The target is a bacterial stress-response A/B barrel domain-containing protein, with this sequence: MIINNLLLKLKNRDADSIKRTQEVLLSMRGKIDVLIDIQAEINIRPGESNYDIILITKFASLEDLDKYLIHPDHLEVAKFIGSVLDTQASVCYSL

The starting binder is a nanobody (VHH) of 124 residues: QVQLQESGGGLVQAGGSLRLSCTTSGFTSNIPISSWFRQAPGEEREFVGAIYGTVGATDYADSVKGRFTISRDNAKNTFYLQMNSLKTEDTAVYYCAKGHGFVDRLSPEQYKYWGQGTQVTVSS

The two are predicted to dock like this:
């Protein structure tokens, strides 16, 4: 089980922009067979040095994570996220 | 210091082949997208193709599909652009780049890490 964690900080940090971004991320649920689970949660304690959203994705293997990255539904989401994202941080681990 | 360095550019006749290399160094984490872009005189930098992640799935611009192939050698920290059946419209400066998983792969402004470019000239 591969767990990929992304912290996302947006260029425009108002509540509507963050909520829209969460919805776009979650639009991948059920559309990508290698994506076992997806969770996108909004930070309840925002601040200048904090991130706005945590994205948690689960895969059976690193090979499946790679298939997710190139999947058409992920590529469409990546277009949107890339346009709104200021910075990101990541840690990927296995259980 | 993160560095990307292209090599292998040059002059080639139409119908010929050329292989570009991008050698990388200084990365402290895995950056999953390795891409090639090109820029013709007076034009914007455009996406050519990319190789992804650990398995190495590939994606190409329609204008080069079937003619260009991206590969890599992780032991040498190098990825390649094999260009076959070259056309005069392939003449450009070619750049390698690396990006995180949530870049729009087509948008050069979203890539953080770039090489200096290598000239490819295709003569008729």
């Amino acid at each position: 089980m591969i767990i990929n964690n992304l912290l996302l900080k947006l260029k425009n940090r108002d509540a509507d922009s963050i909520k829209r971004t969460q919805e776009v991320l979650l639009s991948m649920r059920g559309k990508i067979d290698v994506l076992i689970d997806i969770q996108a949660e909004i930070n309840i304690r925002p601040g200048e040095s904090n991130y706005d959203i945590i994205l948690i994705t689960k895969f059976a293997s690193l090979e499946d994570l790679d298939k997710y990255l190139i999947h058409p539904d992920h590529l469409e989401v990546a277009k949107f996220i890339g346009s709104v994202l200021d910075t990101q941080a990541s840690v990927c681990y296995s259980l | 210091q993160v560095q990307l360095q292209e090599s292998g550019g040059g002059l080639v006749q139409a119908g010929g082949s050329l292989r570009l290399s991008c050698t990388t160094s200084g990365f402290t984490s895995n950056i999953p997208i390795s891409s090639w872009f090109r820029q013709a005189p007076g034009e914007e930098r455009e996406f050519v193709g990319a190789i992804y992640g650990t398995v190495g799935a590939t994606d190409y611009a329609d204008s080069v599909k079937g003619r260009f192939t991206i590969s890599r050698d992780n032991a040498k920290n190098t990825f390649y652009l094999q260009m076959n059946s070259l056309k005069t419209e392939d003449t450009a400066v070619y750049y390698c780049a690396k990006g995180h998983g949530f870049v729009d792969r087509l948008s050069p402004e979203q890539y953080k890490y770039w090489g200096q470019g290598t000239q490819v000239t295709v003569s008729s």

The binding effects described here come from predicted structures, and neither the structures nor the effects have been measured. Residues are numbered sequentially along each chain, not by an antibody scheme.

The site spans helices and strands of the target. The binder's CDR2 loop lies against a helical stretch carrying target Glu63, Asp66 and Ile70. From CDR3, Phe102 reaches into a largely hydrophobic pocket lined by target Leu6, Leu25, Leu55, His74, Ala78 and Ile81. Around it, binder His100, Asp104 and Gln110 meet target Gln88, Lys79 and Gly82, respectively. Each design is made from the current lead, initially the starting nanobody, and compared with it.

## Design 1: Val103→Ile

Binder Val103, in CDR3, only grazes target Ala78. Lengthening it to isoleucine is predicted to be harmless, but brings no advantage and is not kept.

Ile103 brushes target Ala78 and Gly82, and neighboring binder Phe102 gains contact with target Val77. These additions are probably too marginal to matter.

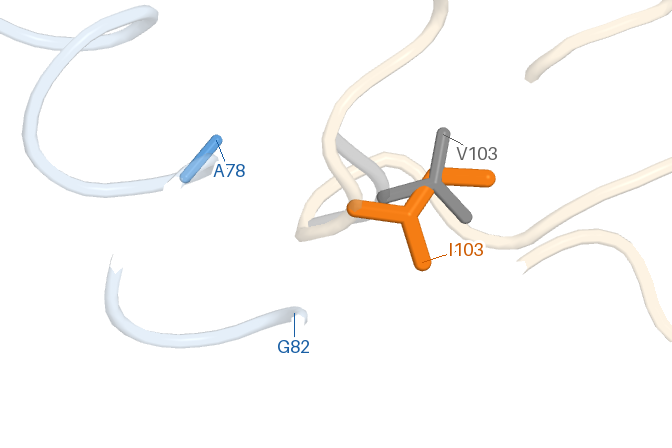
Binder Val103→Ile beside target Ala78 and Gly82, with the old side chain in gray, the new one in orange and target residues in blue. Only one of the repeated predictions is pictured each time, with dashes for its possible hydrogen bonds; the discussion ignores those that don't recur across predictions.

## Design 2: Gly53→Tyr + Phe102→Trp

Binder Gly53, in CDR2, lightly touches target Asp66, while Phe102 occupies the hydrophobic pocket. Enlarging both is predicted to be harmful, and the current lead stands.

The variant cannot be placed on the target with confidence. Tryptophan may be too bulky for the pocket, or tyrosine may disturb a loop that needs glycine, but the two effects cannot be separated.

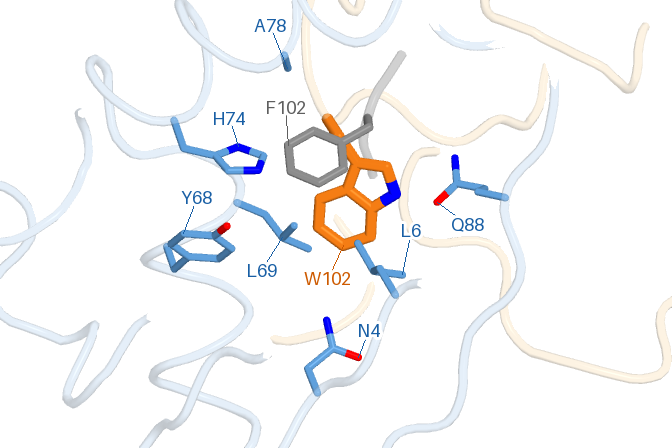
Binder Phe102→Trp, laid onto the earlier design's pose, among target Asn4, Leu6, Tyr68, Leu69, His74, Ala78 and Gln88.

## Design 3: Asp104→Tyr

In CDR3, binder Asp104 rests against target Lys79. A tyrosine here is predicted to be harmful, so the aspartate stays.

No reliable binding geometry emerges, leaving the new contacts unknown. One plausible cost is the loss of a negative charge beside the positively charged lysine.

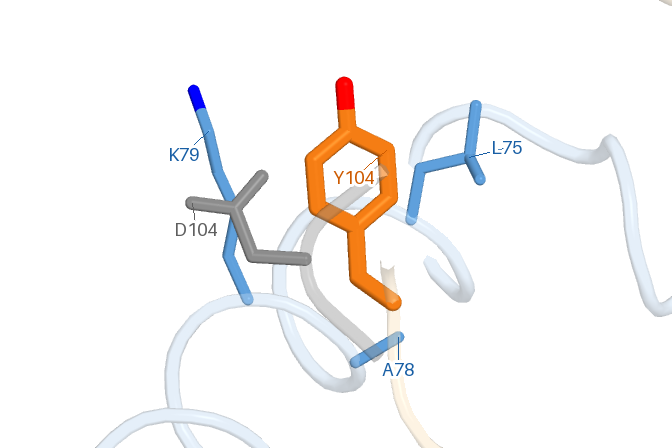
Binder Asp104→Tyr with target Leu75, Ala78 and Lys79.

## Design 4: Arg105→Trp

Binder Arg105, also in CDR3, makes only glancing contact with target Leu75. Its replacement by tryptophan is predicted to be harmful and is dropped.

The modelled complex is too uncertain to reveal a cause. Although a nearby leucine offers nonpolar surface, a rigid double ring may not fit where a flexible, charged chain does.

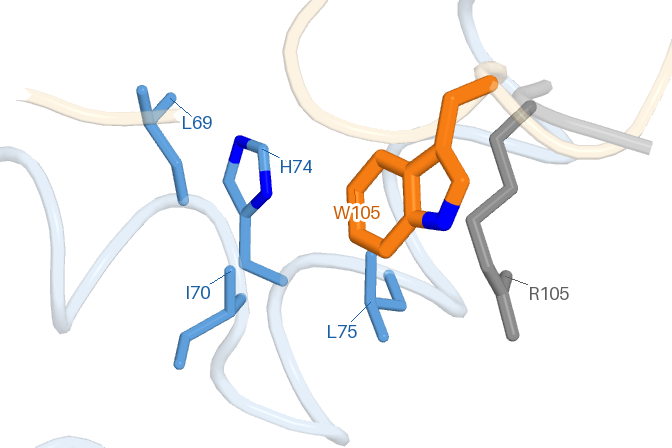
Binder Arg105→Trp, superimposed on the earlier design's pose, near target Leu69, Ile70, His74 and Leu75.

## Design 5: Val103→Glu

This mutation puts a negative charge where binder Val103 skims target Ala78. The change is predicted to be harmful, and valine is retained.

Again the binder's placement is uncertain. Since isoleucine is tolerated in this same background, the trouble is more likely charge than size: glutamate is costly to shield from water beside a nonpolar surface.

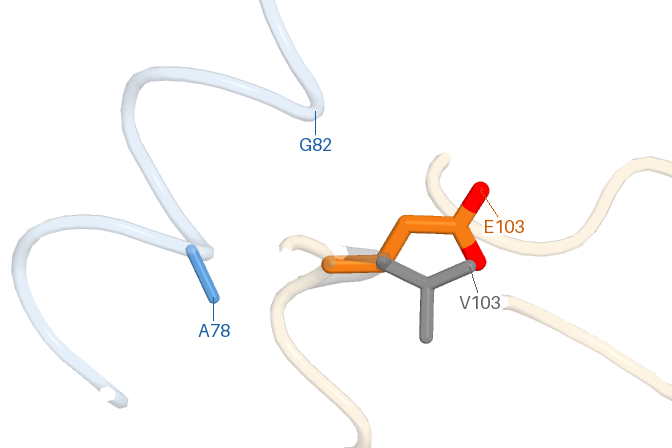
Binder Val103→Glu next to target Ala78 and Gly82.

## Design 6: His100→Gly + Gly101→Phe

In CDR3, binder His100 lies against target Gln88, and Gly101 just reaches target Leu69, His74 and Ala78. Together the mutations are predicted to be helpful, and this design becomes the current lead.

Gly100 keeps only a faint touch on Gln88. Phe101, however, packs against target Asn4, Leu6 and Leu69, and its backbone hydrogen-bonds to target His74 and Gln88. Binder Phe102 also gains target Met28. The new ring probably covers surface that glycine leaves open, while a glycine one position earlier may give the loop room to adjust. The credit belongs to the pair, since neither mutation is tested alone.

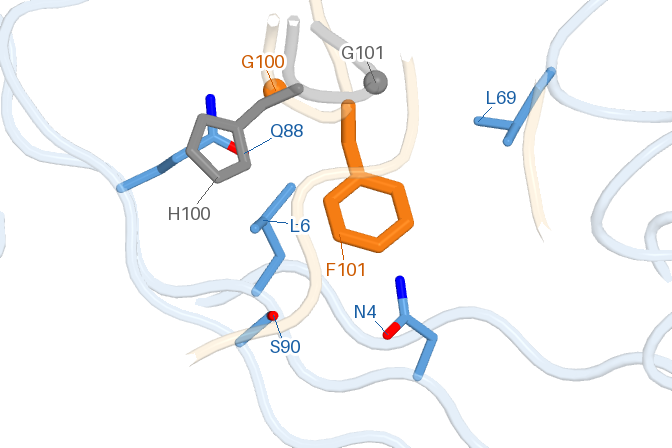
Binder His100→Gly + Gly101→Phe with target Asn4, Leu6, Leu69, Gln88 and Ser90.

## Design 7: Asn30→Ser

Binder Asn30, in CDR1, sits just within reach of target Ser90. Serine is predicted to be harmless here, with no real gain, so the current lead is unchanged.

Ser30 touches Ser90 just as lightly, and the backbone of binder Gly56 gains a hydrogen bond to target Asp66. One small polar residue seems as good as the other, and an extra modelled bond need not improve a design.

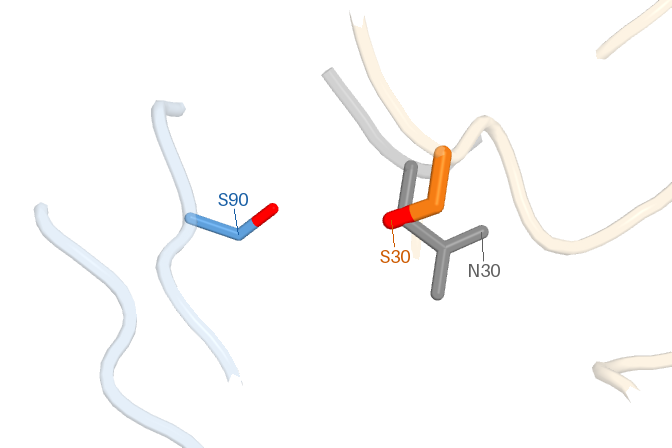
Binder Asn30→Ser beside target Ser90.

## Design 8: Asp104→Tyr

Tyrosine again replaces binder Asp104, which contacts target Lys79, now in the remodelled CDR3. The mutation is predicted to be harmful in this setting too and is set aside.

Tyr104 still leans on Lys79, but binder Phe102 loses target Met28. Both results at this position suggest that packing against the lysine does not substitute for complementing its charge.

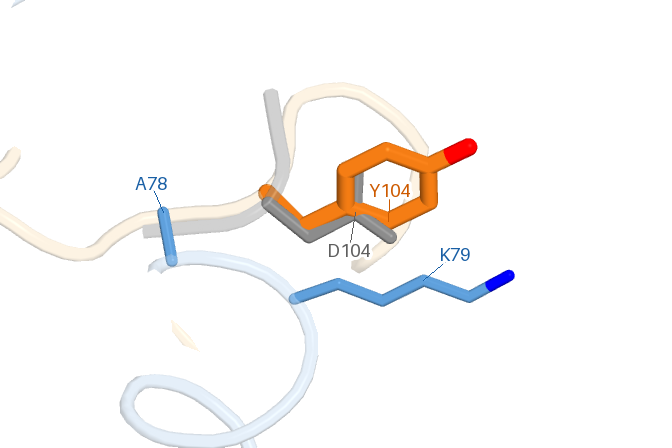
Binder Asp104→Tyr with target Ala78 and Lys79.

## Design 9: Ile33→Val

Binder Ile33, in CDR1, has no consistent contact with the target. Trimming it to valine is predicted to be helpful, and the mutation is carried forward.

Val33 makes no lasting contact either, so the contacts do not explain the gain. A smaller side chain might alter how the binder's own loops settle together.

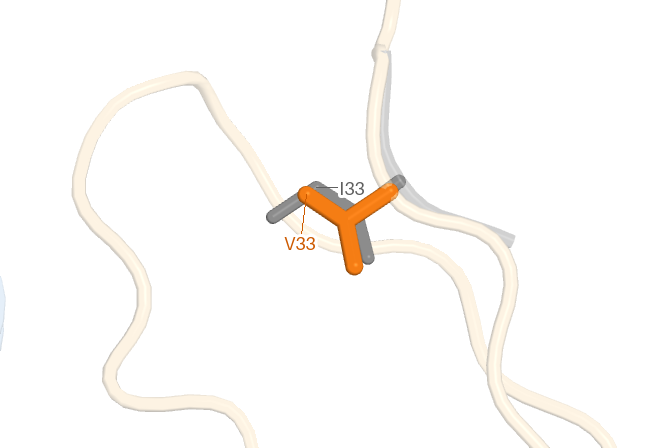
Binder Ile33→Val, with no target residue close enough to be drawn.

## Design 10: Val103→Ile

Binder Val103, still grazing target Ala78, changes to isoleucine in a background that now includes Val33, Gly100 and Phe101. This time the substitution is predicted to be harmful, and valine stays.

Ile103 brushes target Ala78 and Gly82 as before, but two hydrogen bonds disappear: one from the backbone of binder Phe101 to target His74, and one between the backbones of binder Phe102 and target Gly82. The starting design has neither bond to lose, which may explain why it tolerates the extra bulk. A mutation's effect can depend on the sequence around it.

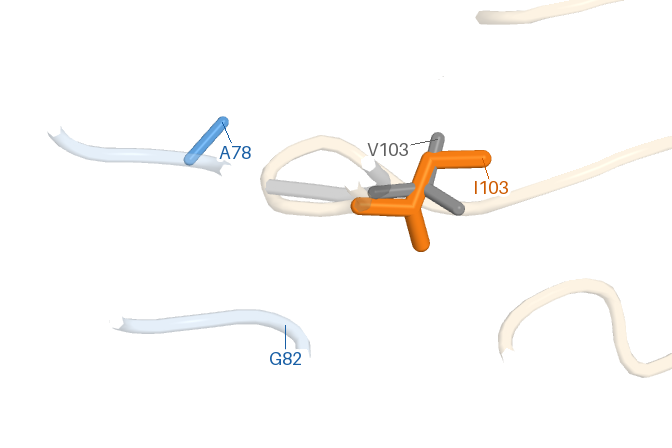
Binder Val103→Ile near target Ala78 and Gly82.

## Design 11: Asn30→Tyr

An aromatic side chain replaces binder Asn30, which lightly touches target Ser90. Predicted to be helpful, the tyrosine joins the current lead.

Tyr30 also only skims Ser90, and binder Pro32 loses its packing on target Leu69, so the contacts offer no clear explanation. Because serine brings no benefit here, the ring's size or its influence on CDR1 shape may matter.

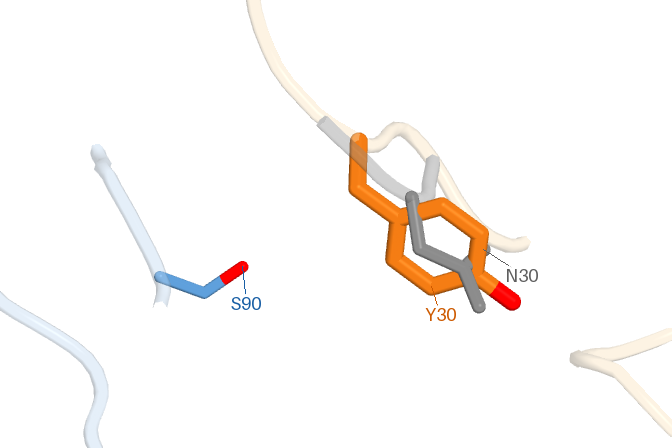
Binder Asn30→Tyr beside target Ser90.

## Design 12: Phe101→Asn

In the current lead, binder Phe101 packs against target Asn4, Leu6 and Ser90. Exchanging it for asparagine is predicted to be very harmful, and the ring is kept.

Asn101 holds on to Leu6 alone, and binder Phe102 loses target Met28. A small polar group apparently cannot cover this patch of strands or support its neighbor in the pocket. This points to the phenylalanine as an important part of the earlier paired mutation.

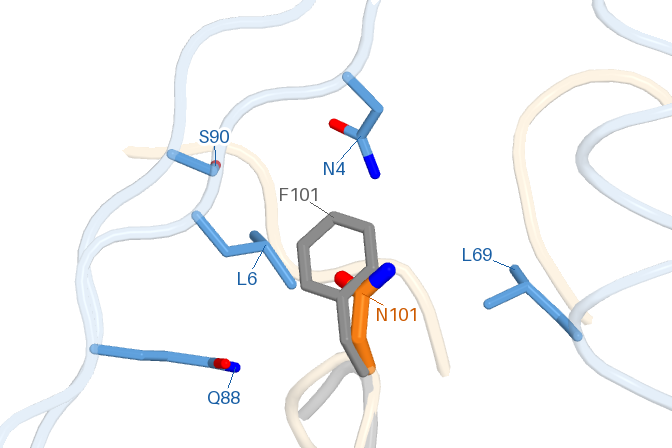
Binder Phe101→Asn among target Asn4, Leu6, Leu69, Gln88 and Ser90.

## Design 13: Ser107→Ala

Binder Ser107 belongs to CDR3 but does not steadily engage the target. Removing its hydroxyl is predicted to be harmless, though no better, and the mutation is not adopted.

Ala107 likewise stays clear of the target. Binder Pro32 regains target Leu69, while binder Gly56 loses its hydrogen bond to target Asp66. These shifts may cancel, or both may be minor.

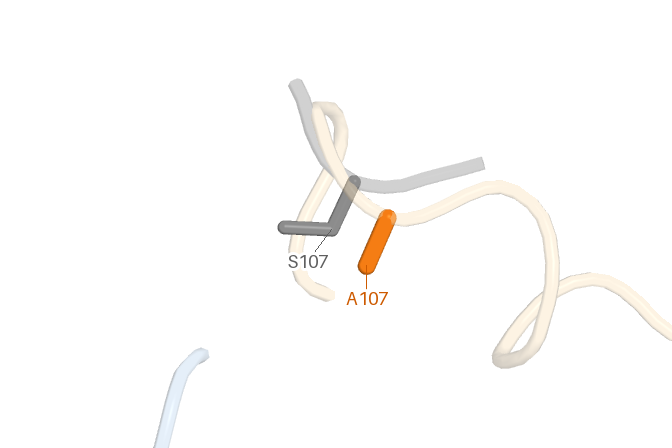
Binder Ser107→Ala, with no target residue near enough to show.

## Design 14: Ser29→Pro + Val103→Ile

Binder Ser29, in CDR1, has no stable target contact, and Val103 just touches target Ala78. The combination is predicted to be strongly harmful, so neither mutation is kept.

Pro29 remains off the target, Ile103 brushes target Ala78 and Gly82, and binder Phe101 picks up target Leu69. As in Design 10, the backbone bond between binder Phe102 and target Gly82 is lost, which casts suspicion on isoleucine. Proline could add a penalty by constraining CDR1, but its share is unknown.

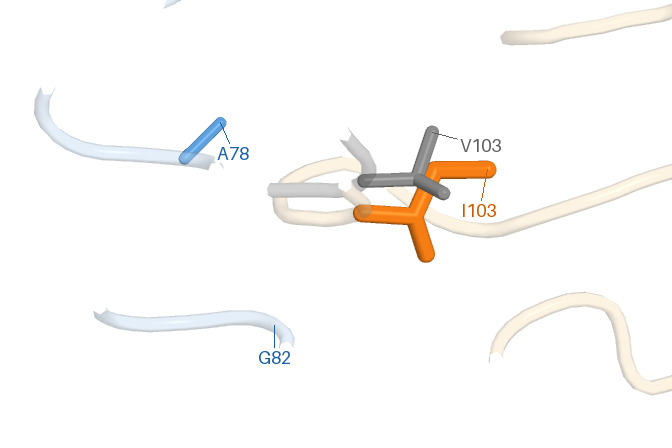
Binder Val103→Ile with target Ala78 and Gly82.

## Design 15: Ile31→Leu

In CDR1, binder Ile31 makes no persistent contact with the target. Its isomer leucine is predicted to be helpful, giving a new current lead.

Leu31 lightly touches target Gln88, and binder Pro32 again packs against target Leu69. Moving the side chain's branch point away from the backbone may let CDR1 sit more comfortably. The Pro32 contact is unlikely to be the whole reason, since it also returns in Design 13 without a gain.

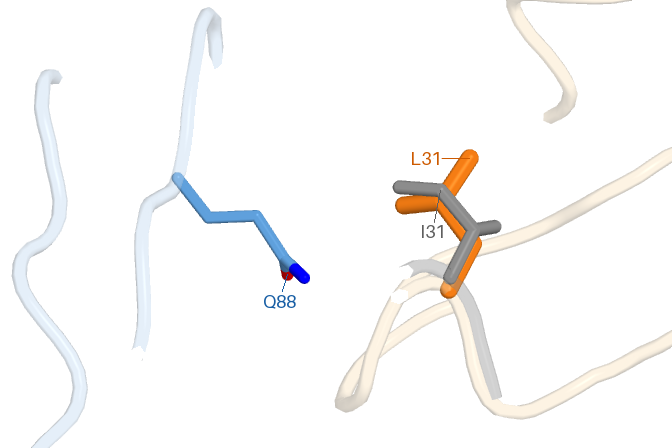
Binder Ile31→Leu beside target Gln88.

## Design 16: Phe102→Tyr

Binder Phe102 is now surrounded by target Leu6, Leu25, Met28, Leu55, His74, Val77, Ala78 and Ile81, and its backbone bonds to that of target Gly82. Adding a hydroxyl to the ring is predicted to be severely harmful, and phenylalanine remains.

Tyr102 keeps the same packing partners and forms a hydrogen bond to target Tyr68, but loses the Gly82 bond. Binder Phe101 trades target Ser90 for Leu69. In CDR2, binder Thr54 loses contact with target Leu62, and binder Gly56 loses its bond to target Asp66. The hydroxyl probably crowds a snug, nonpolar pocket and shifts the binder, at a cost that the new bond cannot repay.

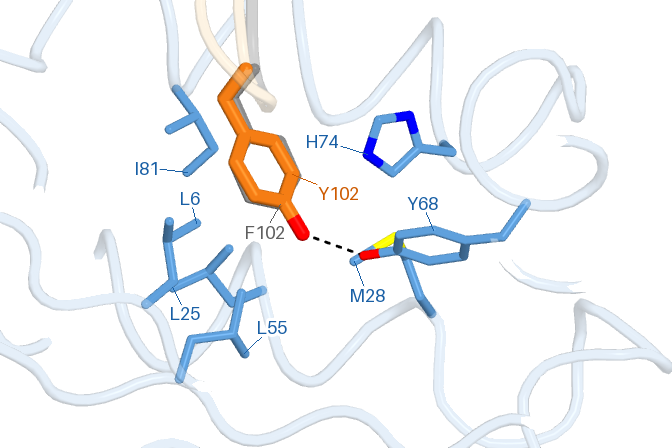
Binder Phe102→Tyr amid target Leu6, Leu25, Met28, Leu55, Tyr68, His74 and Ile81.

## The resulting nanobody

The best overall is Design 15, which carries Asn30→Tyr + Ile31→Leu + Ile33→Val + His100→Gly + Gly101→Phe. It is predicted to be far better than the starting nanobody, and its interface is modelled with confidence.

Its sequence is: QVQLQESGGGLVQAGGSLRLSCTTSGFTSYLPVSSWFRQAPGEEREFVGAIYGTVGATDYADSVKGRFTISRDNAKNTFYLQMNSLKTEDTAVYYCAKGGFFVDRLSPEQYKYWGQGTQVTVSS

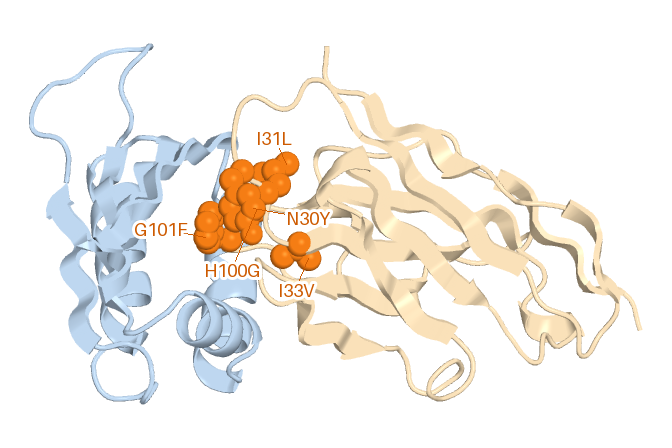
The whole final complex, with the target in pale blue, the binder in pale orange and side chains that differ from the start as orange spheres.

## What this target wants

The predictions favor two adjacent nonpolar aromatic rings in CDR3. Binder Phe102 fills the hydrophobic pocket, while Phe101, introduced together with Gly100, covers target Asn4, Leu6 and Ser90. The backbones of the two phenylalanines supply hydrogen bonds to target His74, Gln88 and Gly82.

Around this core, binder Thr54, Val55 and Gly56 bond through their backbones to target Asp66, and binder Tyr52 and Ala57 pack against target Ile70. Charges are complementary: binder Asp104 lies beside target Lys79, and binder Lys112 forms a salt bridge with target Asp86, although no mutation tests that bridge. In CDR1, the predictions favor aromatic Tyr30, whose backbone bonds to target Gln88 in the final model, and aliphatic Leu31 and Val33, perhaps for their effect on loop shape.

The predictions argue against a hydroxyl on the ring at binder position 102, a small polar residue at 101, added bulk or negative charge in place of Val103, and large aromatics in place of Asp104 or Arg105. They favor preserving the fit and backbone hydrogen bonds of the two phenylalanines while refining the residues around them.